The surface this nanobody covers on L-ectoine synthase from Streptosporangiaceae is made of short stretches of strand and the loops beside them. It offers tyrosine rings, charges of both signs and backbone available for hydrogen bonding.

Target sequence: MIFRDIADILHTERDVHHEYYRSTRLLLAEDGAGVGLTDTTLNPGTKAAYGYPDRTEIAYCLSGAATAVDLETGEEHAVGPGVLWVAPPGSRFTLAVTEPTRLICVFDPPIEGTGDRRTGPVRR

Starting nanobody: QVQLQESGGGLVQAGGSLRLSCAASEHLSRFGTLGWFRQAPGKEREFVAAINSDTGDTYYADSVKGRFTISRDNAKRTQYLQMSSLKPEDTAVYYCAASKAFFYGRDPSDYDYWGQGTQVTVSS

Modelled complex:
């Protein structure tokens, strides 16, 4: 059984700060849960593009407001509490954030880390 | 304005190694993707490697896979390209690049910021 409190990973290497968001990495590949999971808050007033060529991302919005645009189709979708989306491998989309937007993000296969300080593929 | 500056290029014999560095004027957390491209005389600028700043996932051109390793050090605001088993066909000007997007692109137009380039020459 894996049991992890977000309070215990704040201010560790699993607590990733970026100009566009803060992301706490509750599950990584090293944890062996079969998926990655992050608790991510997107900063308001930001717009960024996302996509993972070899992963599915499932995102579920707990609070906030943003607009998602599918870059392949041009379709726009409102993001707010209770909205879920799936980004399959190779998809590309933008998120334009109007309020602080909290997401639970699931990754299949699980993410391995931040890439900070690593050279080459991550090894166990 | 964001500035990127490459260093570490030079002349090396086939089978040798070099490590390229790319210093950024801003913290690397400002970028979604970091990358390297190269351009041989009379050829188009081609993709070499990229790293996703969110997941740490790395991507390589087939011609360099297994020989080159991309990495970064956020504390030093620097990304690196470790090149090993160098071949004469690796001779080129190498450019570091950065994008605000969190997806890798193999096309130079996917990248927002560029360095001035550093020459790598591999003699037989």
């Amino acid at each position: 059984m894996i049991f992890r409190d977000i309070a215990d990973i704040l201010h560790t290497e699993r607590d990733v700060h970026h100009e566009y968001y803060r992301s706490t990495r509750l599950l990584l590949a090293e944890d062996g849960a079969g998926v990655g999971l992050t608790d991510t808050t997107l900063n308001p007033g930001t717009k960024a593009a996302y996509g993972y060529p070899d992963r599915t991302e499932i995102a579920y919005c707990l609070s906030g407001a943003a607009t998602a645009v599918d870059l392949e189709t041009g379709e726009e979708h409102a993001v707010g509490p209770g909205v879920l989306w799936v980004a399959p491998p190779g998809s590309r989309f933008t998120l334009a954030v109007t309020e602080p937007t909290r997401l639970i993000c699931v990754f299949d296969p699980p993410i391995e880390g931040t890439g900070d300080r690593r050279t080459g593929p991550v090894r166990r | 304005q964001v500035q990127l500056q490459e260093s570490g290029g030079g002349l090396v014999q086939a089978g040798g190694s070099l490590r390229l560095s790319c210093a950024a004027s801003e913290h690397l957390s400002r970028f979604g993707t970091l990358g390297w491209f190269r351009q041989a005389p009379g050829k188009e600028r081609e993709f070499v490697a990229a790293i996703n700043s969110d997941t740490g996932d790395t991507y390589y051109a087939d011609s360099v896979k297994g020989r080159f390793t991309i990495s970064r050090d956020n504390a030093k605001r620097t990304q690196y390209l470790q090149m090993s088993s160098l071949k004469p066909e690796d001779t080129a000007v190498y450019y570091c690049a950065a994008s605000k997007a969190f997806f890798y692109g193999r096309d130079p137009s996917d990248y927002d910021y560029w360095g001035q380039g550093t020459q790598v020459t591999v003699s037989s």

Every structure and binding effect described here comes from computation rather than measurement. Numbering is sequential along each chain, with no antibody scheme applied.

At the start, the binder's CDR1 loop meets target H18 and E19, CDR2 reaches target Y21, R25, Y52 and R55, and CDR3 lies along target A48 to G51. The framework touches target T114 to D116. Each variant carries substitutions in the binder and is compared with the parent sequence, the best design so far.

Binder D57, in CDR2, forms a salt bridge with target R55. Does D57L make a better binder, a worse one or an equivalent one?

Prediction: A worse binder. The variant cannot be placed reliably on the target, probably because leucine has no charge to offer the arginine. D57 stays.

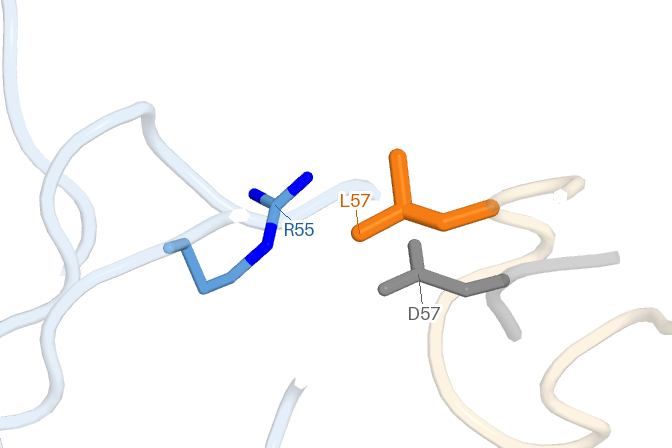
D57L beside target R55, with the old side chain gray, the new one orange and target residues blue. Each close-up shows one of several predicted models, with close polar atoms joined by dashes; the discussion ignores those that don't recur across predictions.

Binder R30, in CDR1, forms a salt bridge with target E19, while G105, in CDR3, grazes target R92. Do R30K and G105S together help, hurt or change nothing?

Prediction: They help. Lysine keeps the salt bridge and also packs against E19, while serine still only grazes R92. A closer fit of the positive side chain may explain the gain, though neither substitution is tested alone. Both enter the parent sequence.

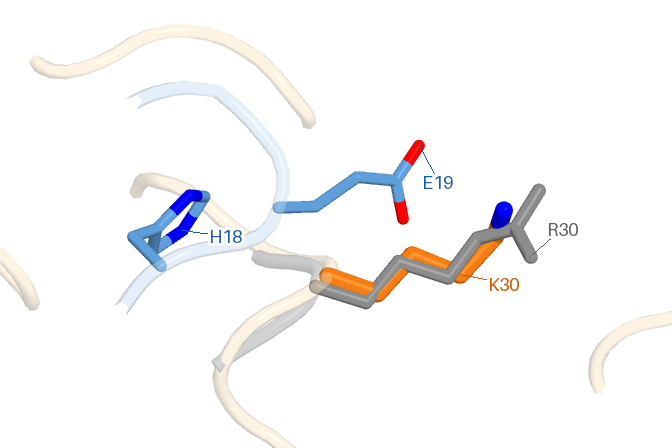
R30K with target H18 and E19.

Binder G32, in CDR1, brushes target H18, and binder D57 pairs with target R55. Is complex formation favoured or disfavoured by G32R with D57N?

Prediction: Strongly disfavoured. No dependable binding arrangement emerges, and both are dropped. Arginine may crowd the space beside the glycine, while asparagine gives up the charge needed for a salt bridge.

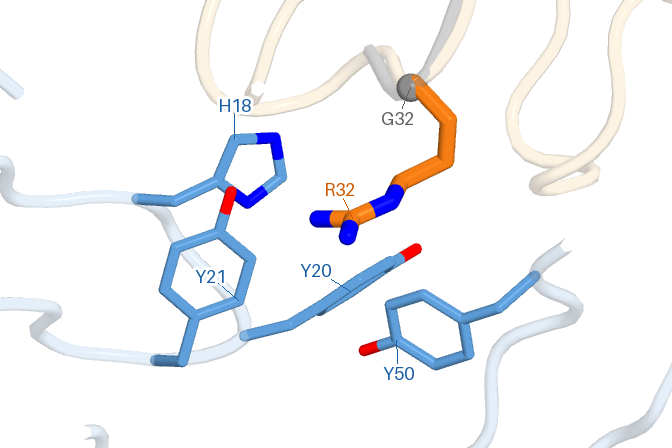
G32R, laid onto the earlier design's pose, among target H18, Y20, Y21 and Y50.

Take binder D57 and its salt bridge to target R55 again. Is the D57Y binder better, worse or equivalent?

Prediction: Far worse. Its position on the target becomes uncertain, so aspartate remains. A large polar ring seems no replacement for a compact negative charge.

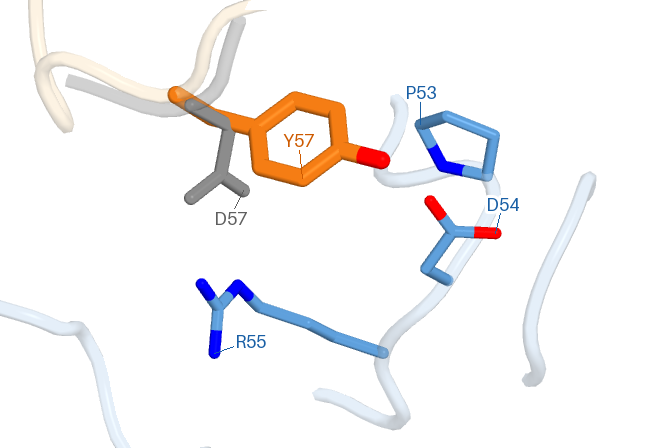
D57Y, superimposed on the earlier design's pose, near target P53, D54 and R55.

Binder K30 packs and pairs with target E19, and K100, in CDR3, lightly touches target Y20. How should we rate K30S with K100G: helpful, harmful or neutral?

Prediction: Very harmful. The model finds no convincing complex, and both lysines stay. Serine cannot make the salt bridge and glycine may loosen CDR3, so either could be responsible.

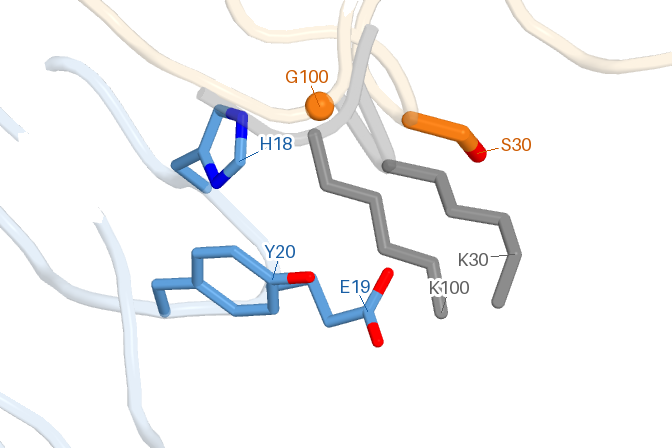
K30S and K100G alongside target H18, E19 and Y20.

Binder F102, in CDR3, nestles among target H18, Y20, Y21, A48 and Y50, and its backbone hydrogen-bonds to that of target A49 and G51. Does F102G favour or disfavour the complex?

Prediction: It strongly disfavours it. The variant has no well-defined pose and is discarded. Removing the ring probably empties an aromatic pocket and frees the backbone that pairs with the target.

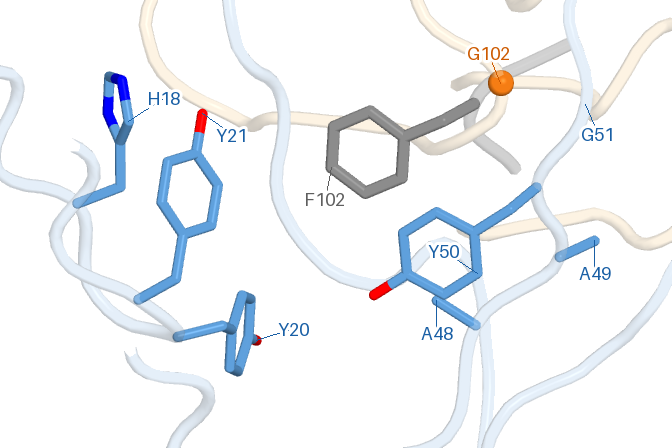
F102G surrounded by target H18, Y20, Y21 and A48 to G51.

Binder F31, in CDR1, makes a backbone hydrogen bond to target H18, while F103, in CDR3, rests on target A49, Y50, G51 and R92. Evaluate F31L with F103W: better, worse or equivalent?

Prediction: A far worse binder. No trustworthy placement results, and both phenylalanines are retained. Tryptophan may be too bulky for its site, or leucine may support CDR1 less well.

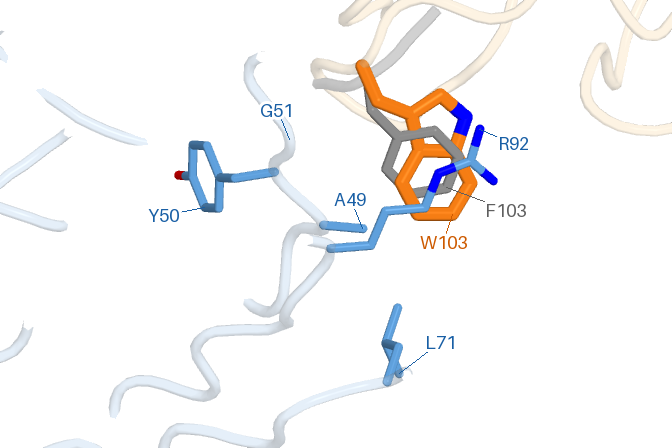
F103W with target A49, Y50, G51, L71 and R92.

Binder S53, in CDR2, has no lasting contact with the target. Does S53V help, hurt or leave things as they are?

Prediction: It helps greatly. Valine only skims target H18 and T114, too little to explain so large a gain. Its branched, nonpolar side chain may steady CDR2 in a suitable shape. V53 joins the parent sequence.

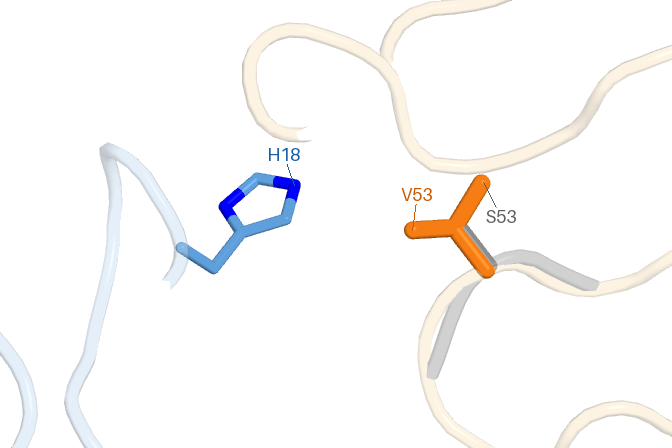
S53V near target H18.

Binder T55, in CDR2, packs against target Y52 and I111, while binder K100 sits at the fringe of the interface. Is association favoured or disfavoured by T55P with K100P?

Prediction: Heavily disfavoured. The complex cannot be modelled with confidence, and neither is kept. Proline restricts the backbone and removes its amide hydrogen, which could distort either loop.

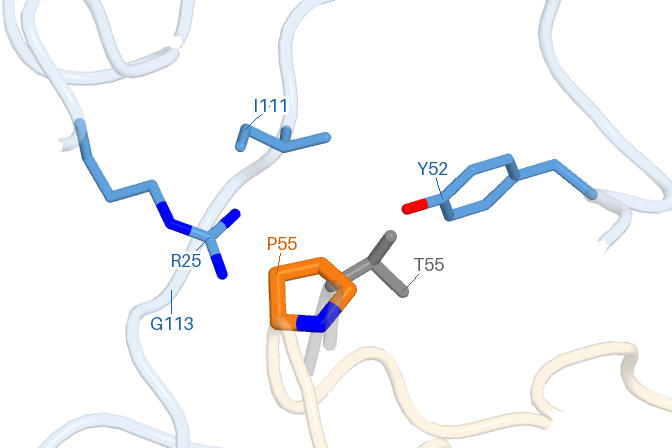
T55P among target R25, Y52, I111 and G113.

Binder S29, in CDR1, lies against target H18 and hydrogen-bonds through its backbone to target H18 and E19. Y104, in CDR3, covers target P53 and makes a backbone hydrogen bond to target R92. Rate S29N with Y104I: helps, hurts or neutral?

Prediction: Helps. Asparagine preserves serine's contacts and adds a hydrogen bond to the backbone of target H17. Isoleucine loses P53 but keeps the R92 bond. Elsewhere, binder Y59 gains packing and a hydrogen bond with target D54, and binder R72 gains a backbone bond with target R117. The added bonds plausibly outweigh the lost packing, but the credit belongs to the pair, and both are carried forward.

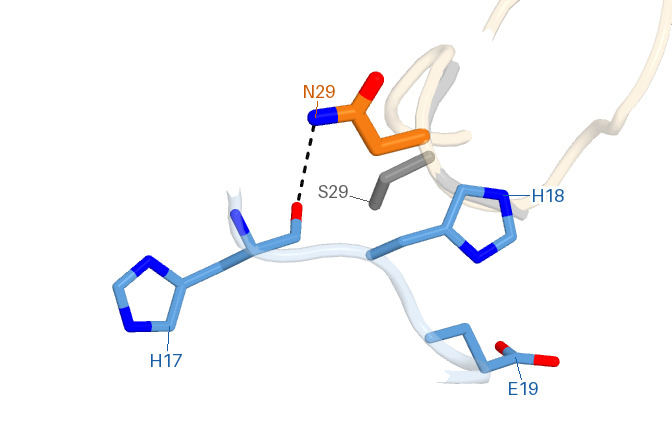
S29N beside target H17, H18 and E19.

The binder's own D54, in CDR2, hydrogen-bonds to target Y21 and Y52 and forms a salt bridge with target R25. Binder F102 fills the aromatic pocket. Do D54T and F102N give a better, worse or equivalent binder?

Prediction: A much worse one. No clear binding mode remains, and the pair is dropped. Losing a charge and a ring together likely weakens two anchors, in unknown proportions.

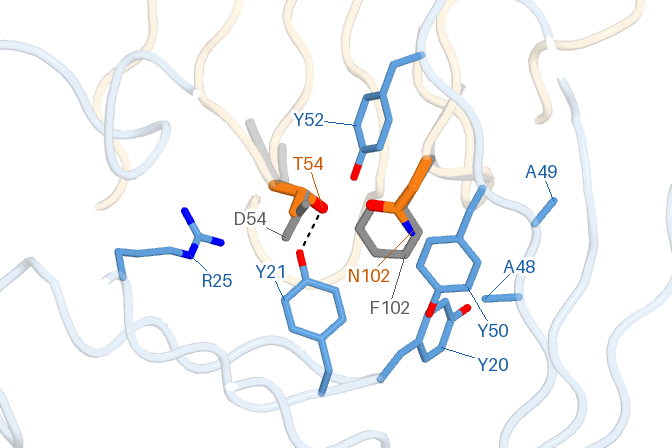
F102N and D54T with target Y20, Y21, R25, Y50 and Y52.

Return to binder T55, set against target Y52 and I111. Is T55Q helpful, harmful or neutral?

Prediction: Harmful. Glutamine keeps that packing and adds a hydrogen bond to target R55. However, binder G56 loses its backbone bond to target G113, and binder Y59 lets go of target D54. The longer side chain may nudge CDR2 out of register, so threonine stays.

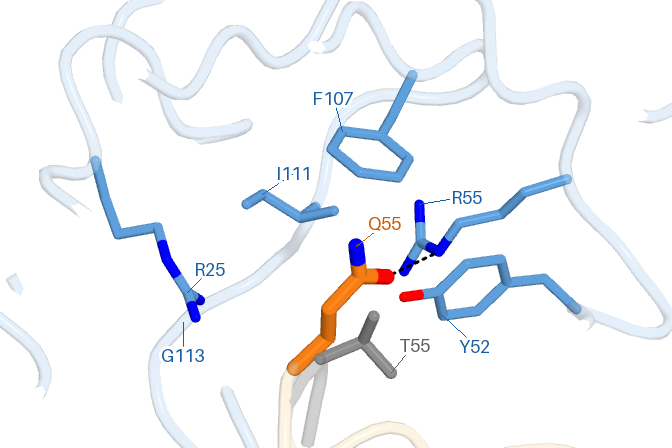
T55Q amid target R25, Y52, R55, F107, I111 and G113.

Binder F103 lies over target A49, Y50, G51 and R92. Is complex formation favoured or disfavoured by F103Y?

Prediction: Neither; it is about the same. Tyrosine packs against the same residues, suggesting room for its hydroxyl. Binder Y59 again loses target D54, so that contact may matter little. The parent sequence keeps F103.

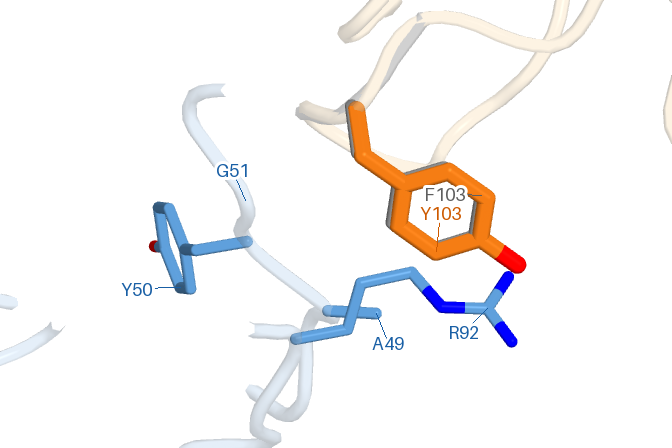
F103Y against target A49, Y50, G51 and R92.

Binder D57 pairs with target R55, and binder F102 sits among target H18 and the tyrosines. Judge D57N with F102Y: better, worse or equivalent?

Prediction: Far worse. The binder shifts, and asparagine trades the salt bridge for packing on target E112 and a bond to its backbone. Tyrosine keeps most pocket contacts but loses H18, as does binder F31. New contacts, including binder V53 on target H18 and binder I104 on target P53, apparently cannot compensate. The missing charge, the added hydroxyl or both may be responsible, and neither substitution is adopted.

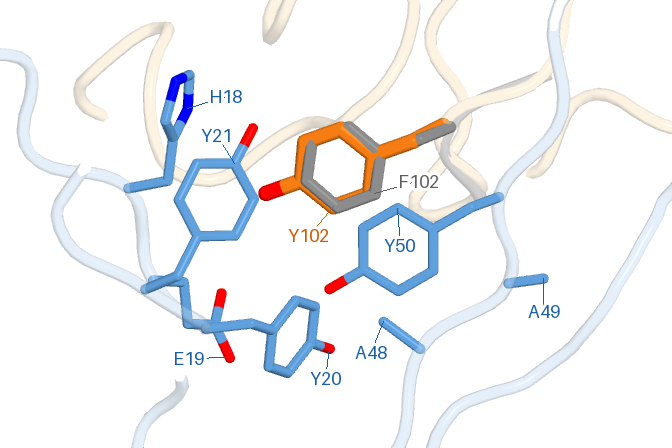
F102Y with target H18 to Y21 and A48 to Y50.

Binder G56, in CDR2, shares a backbone hydrogen bond with target G113, and binder K100 brushes target E19, Y20 and A48. Do G56D and K100R help, hurt or make no difference?

Prediction: They hurt. Aspartate loses the G113 bond and merely grazes target T114 and D116, while arginine stays peripheral. Binder R72 loses its bond to target T114, and binder Y59 its hold on target D54. Glycine may allow a close approach to this loop, though its role is not isolated. The parent sequence is unchanged.

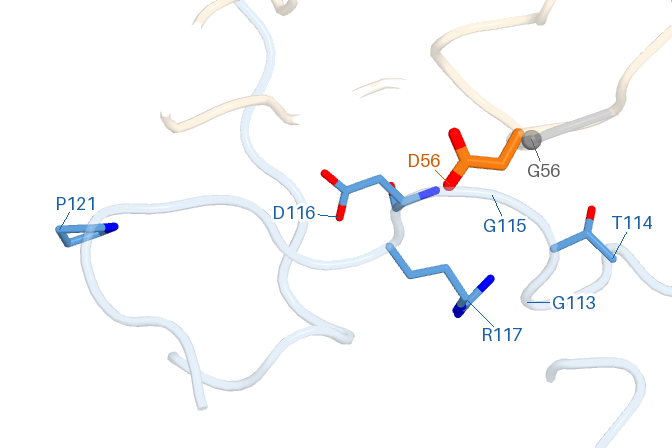
G56D near target G113 to R117 and P121.

Binder Y59, in CDR2, packs against target P53 and D54 and hydrogen-bonds to the latter, while binder F102 occupies its pocket. Do Y59E and F102L favour or disfavour binding?

Prediction: They strongly disfavour it. The variant lacks a credible pose and is set aside. Glutamate may be repelled by target D54, and leucine, although hydrophobic, lacks a flat ring to lay against the tyrosines.

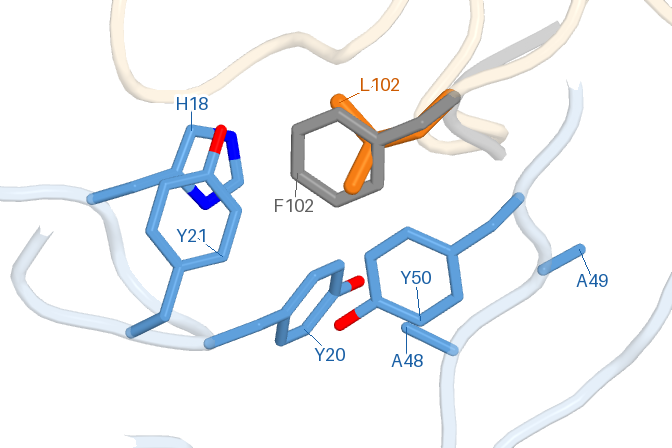
F102L among target H18, Y20, Y21 and A48 to Y50.

Binder A101, in CDR3, just reaches target A49, next to binder F102 in the pocket. Is a binder with A101L and F102Y better, worse or equivalent?

Prediction: Far worse. Its placement is unresolved, and both are rejected. Two poor outcomes with F102Y suggest that the pocket dislikes a hydroxyl, but each involves another substitution, and here leucine could cause crowding.

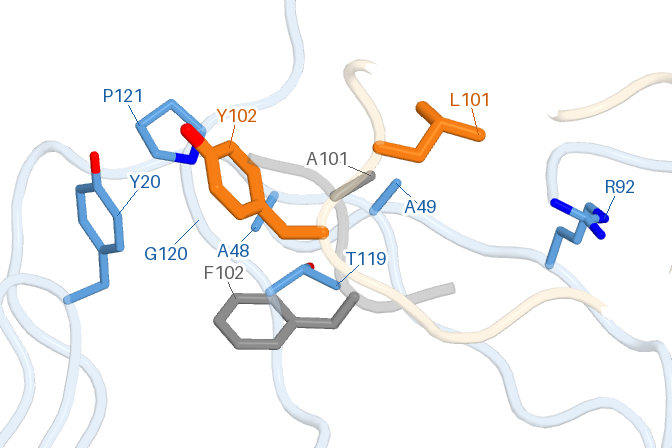
F102Y and A101L with target Y20, A48, A49, R92 and T119 to P121.

In the current parent sequence, binder G32 makes no persistent target contact. Rate G32S: helps, hurts or neutral?

Prediction: Hurts badly. Serine makes faint contact with target H18 and Y20, while packing is lost between binder K30 and target E19, binder Y59 and target D54, and binder F102 and target A48. The position seems to need glycine's small size or backbone freedom, which also fits the G32R variant. Glycine stays.

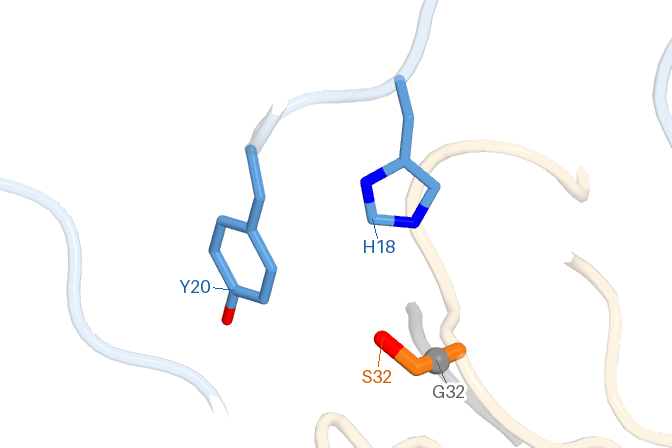
G32S beside target H18 and Y20.

The best design overall carries S29N, R30K, S53V, Y104I and G105S. It is predicted to bind far better than the starting nanobody, with a confidently modelled interface.

Final sequence: QVQLQESGGGLVQAGGSLRLSCAASEHLNKFGTLGWFRQAPGKEREFVAAINVDTGDTYYADSVKGRFTISRDNAKRTQYLQMSSLKPEDTAVYYCAASKAFFISRDPSDYDYWGQGTQVTVSS

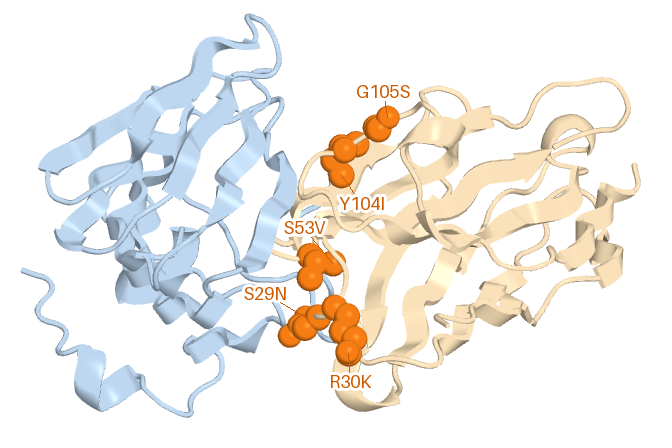
The whole final complex, with the target pale blue, the binder pale orange and side chains that differ from the start as orange spheres.

What, then, does this target want from a binder? In CDR3, the predictions favour phenylalanine at 102, in the pocket of target H18, Y20, Y21, A48 and Y50, with phenylalanine or tyrosine at 103. In CDR2, they favour aspartates at 54 and 57, facing target R25 and R55, though only 57 is tested alone. Valine at 53 and threonine at 55 suit the same loop. In CDR1, paired substitutions support asparagine at 29, reaching the backbone of target H17, and lysine at 30, against target E19. Framework R72 and N74, never varied, hold the target's T114 to R117 loop.

The predictions argue against removing the ring at binder position 102, neutralising 57 or adding a side chain at 32. Less directly, they warn against replacing glycine at 56 or putting prolines into these loops. They also favour attention to loop shape, since positions 32 and 53 hardly meet the target, yet a small substitution at either has a large effect on predicted binding.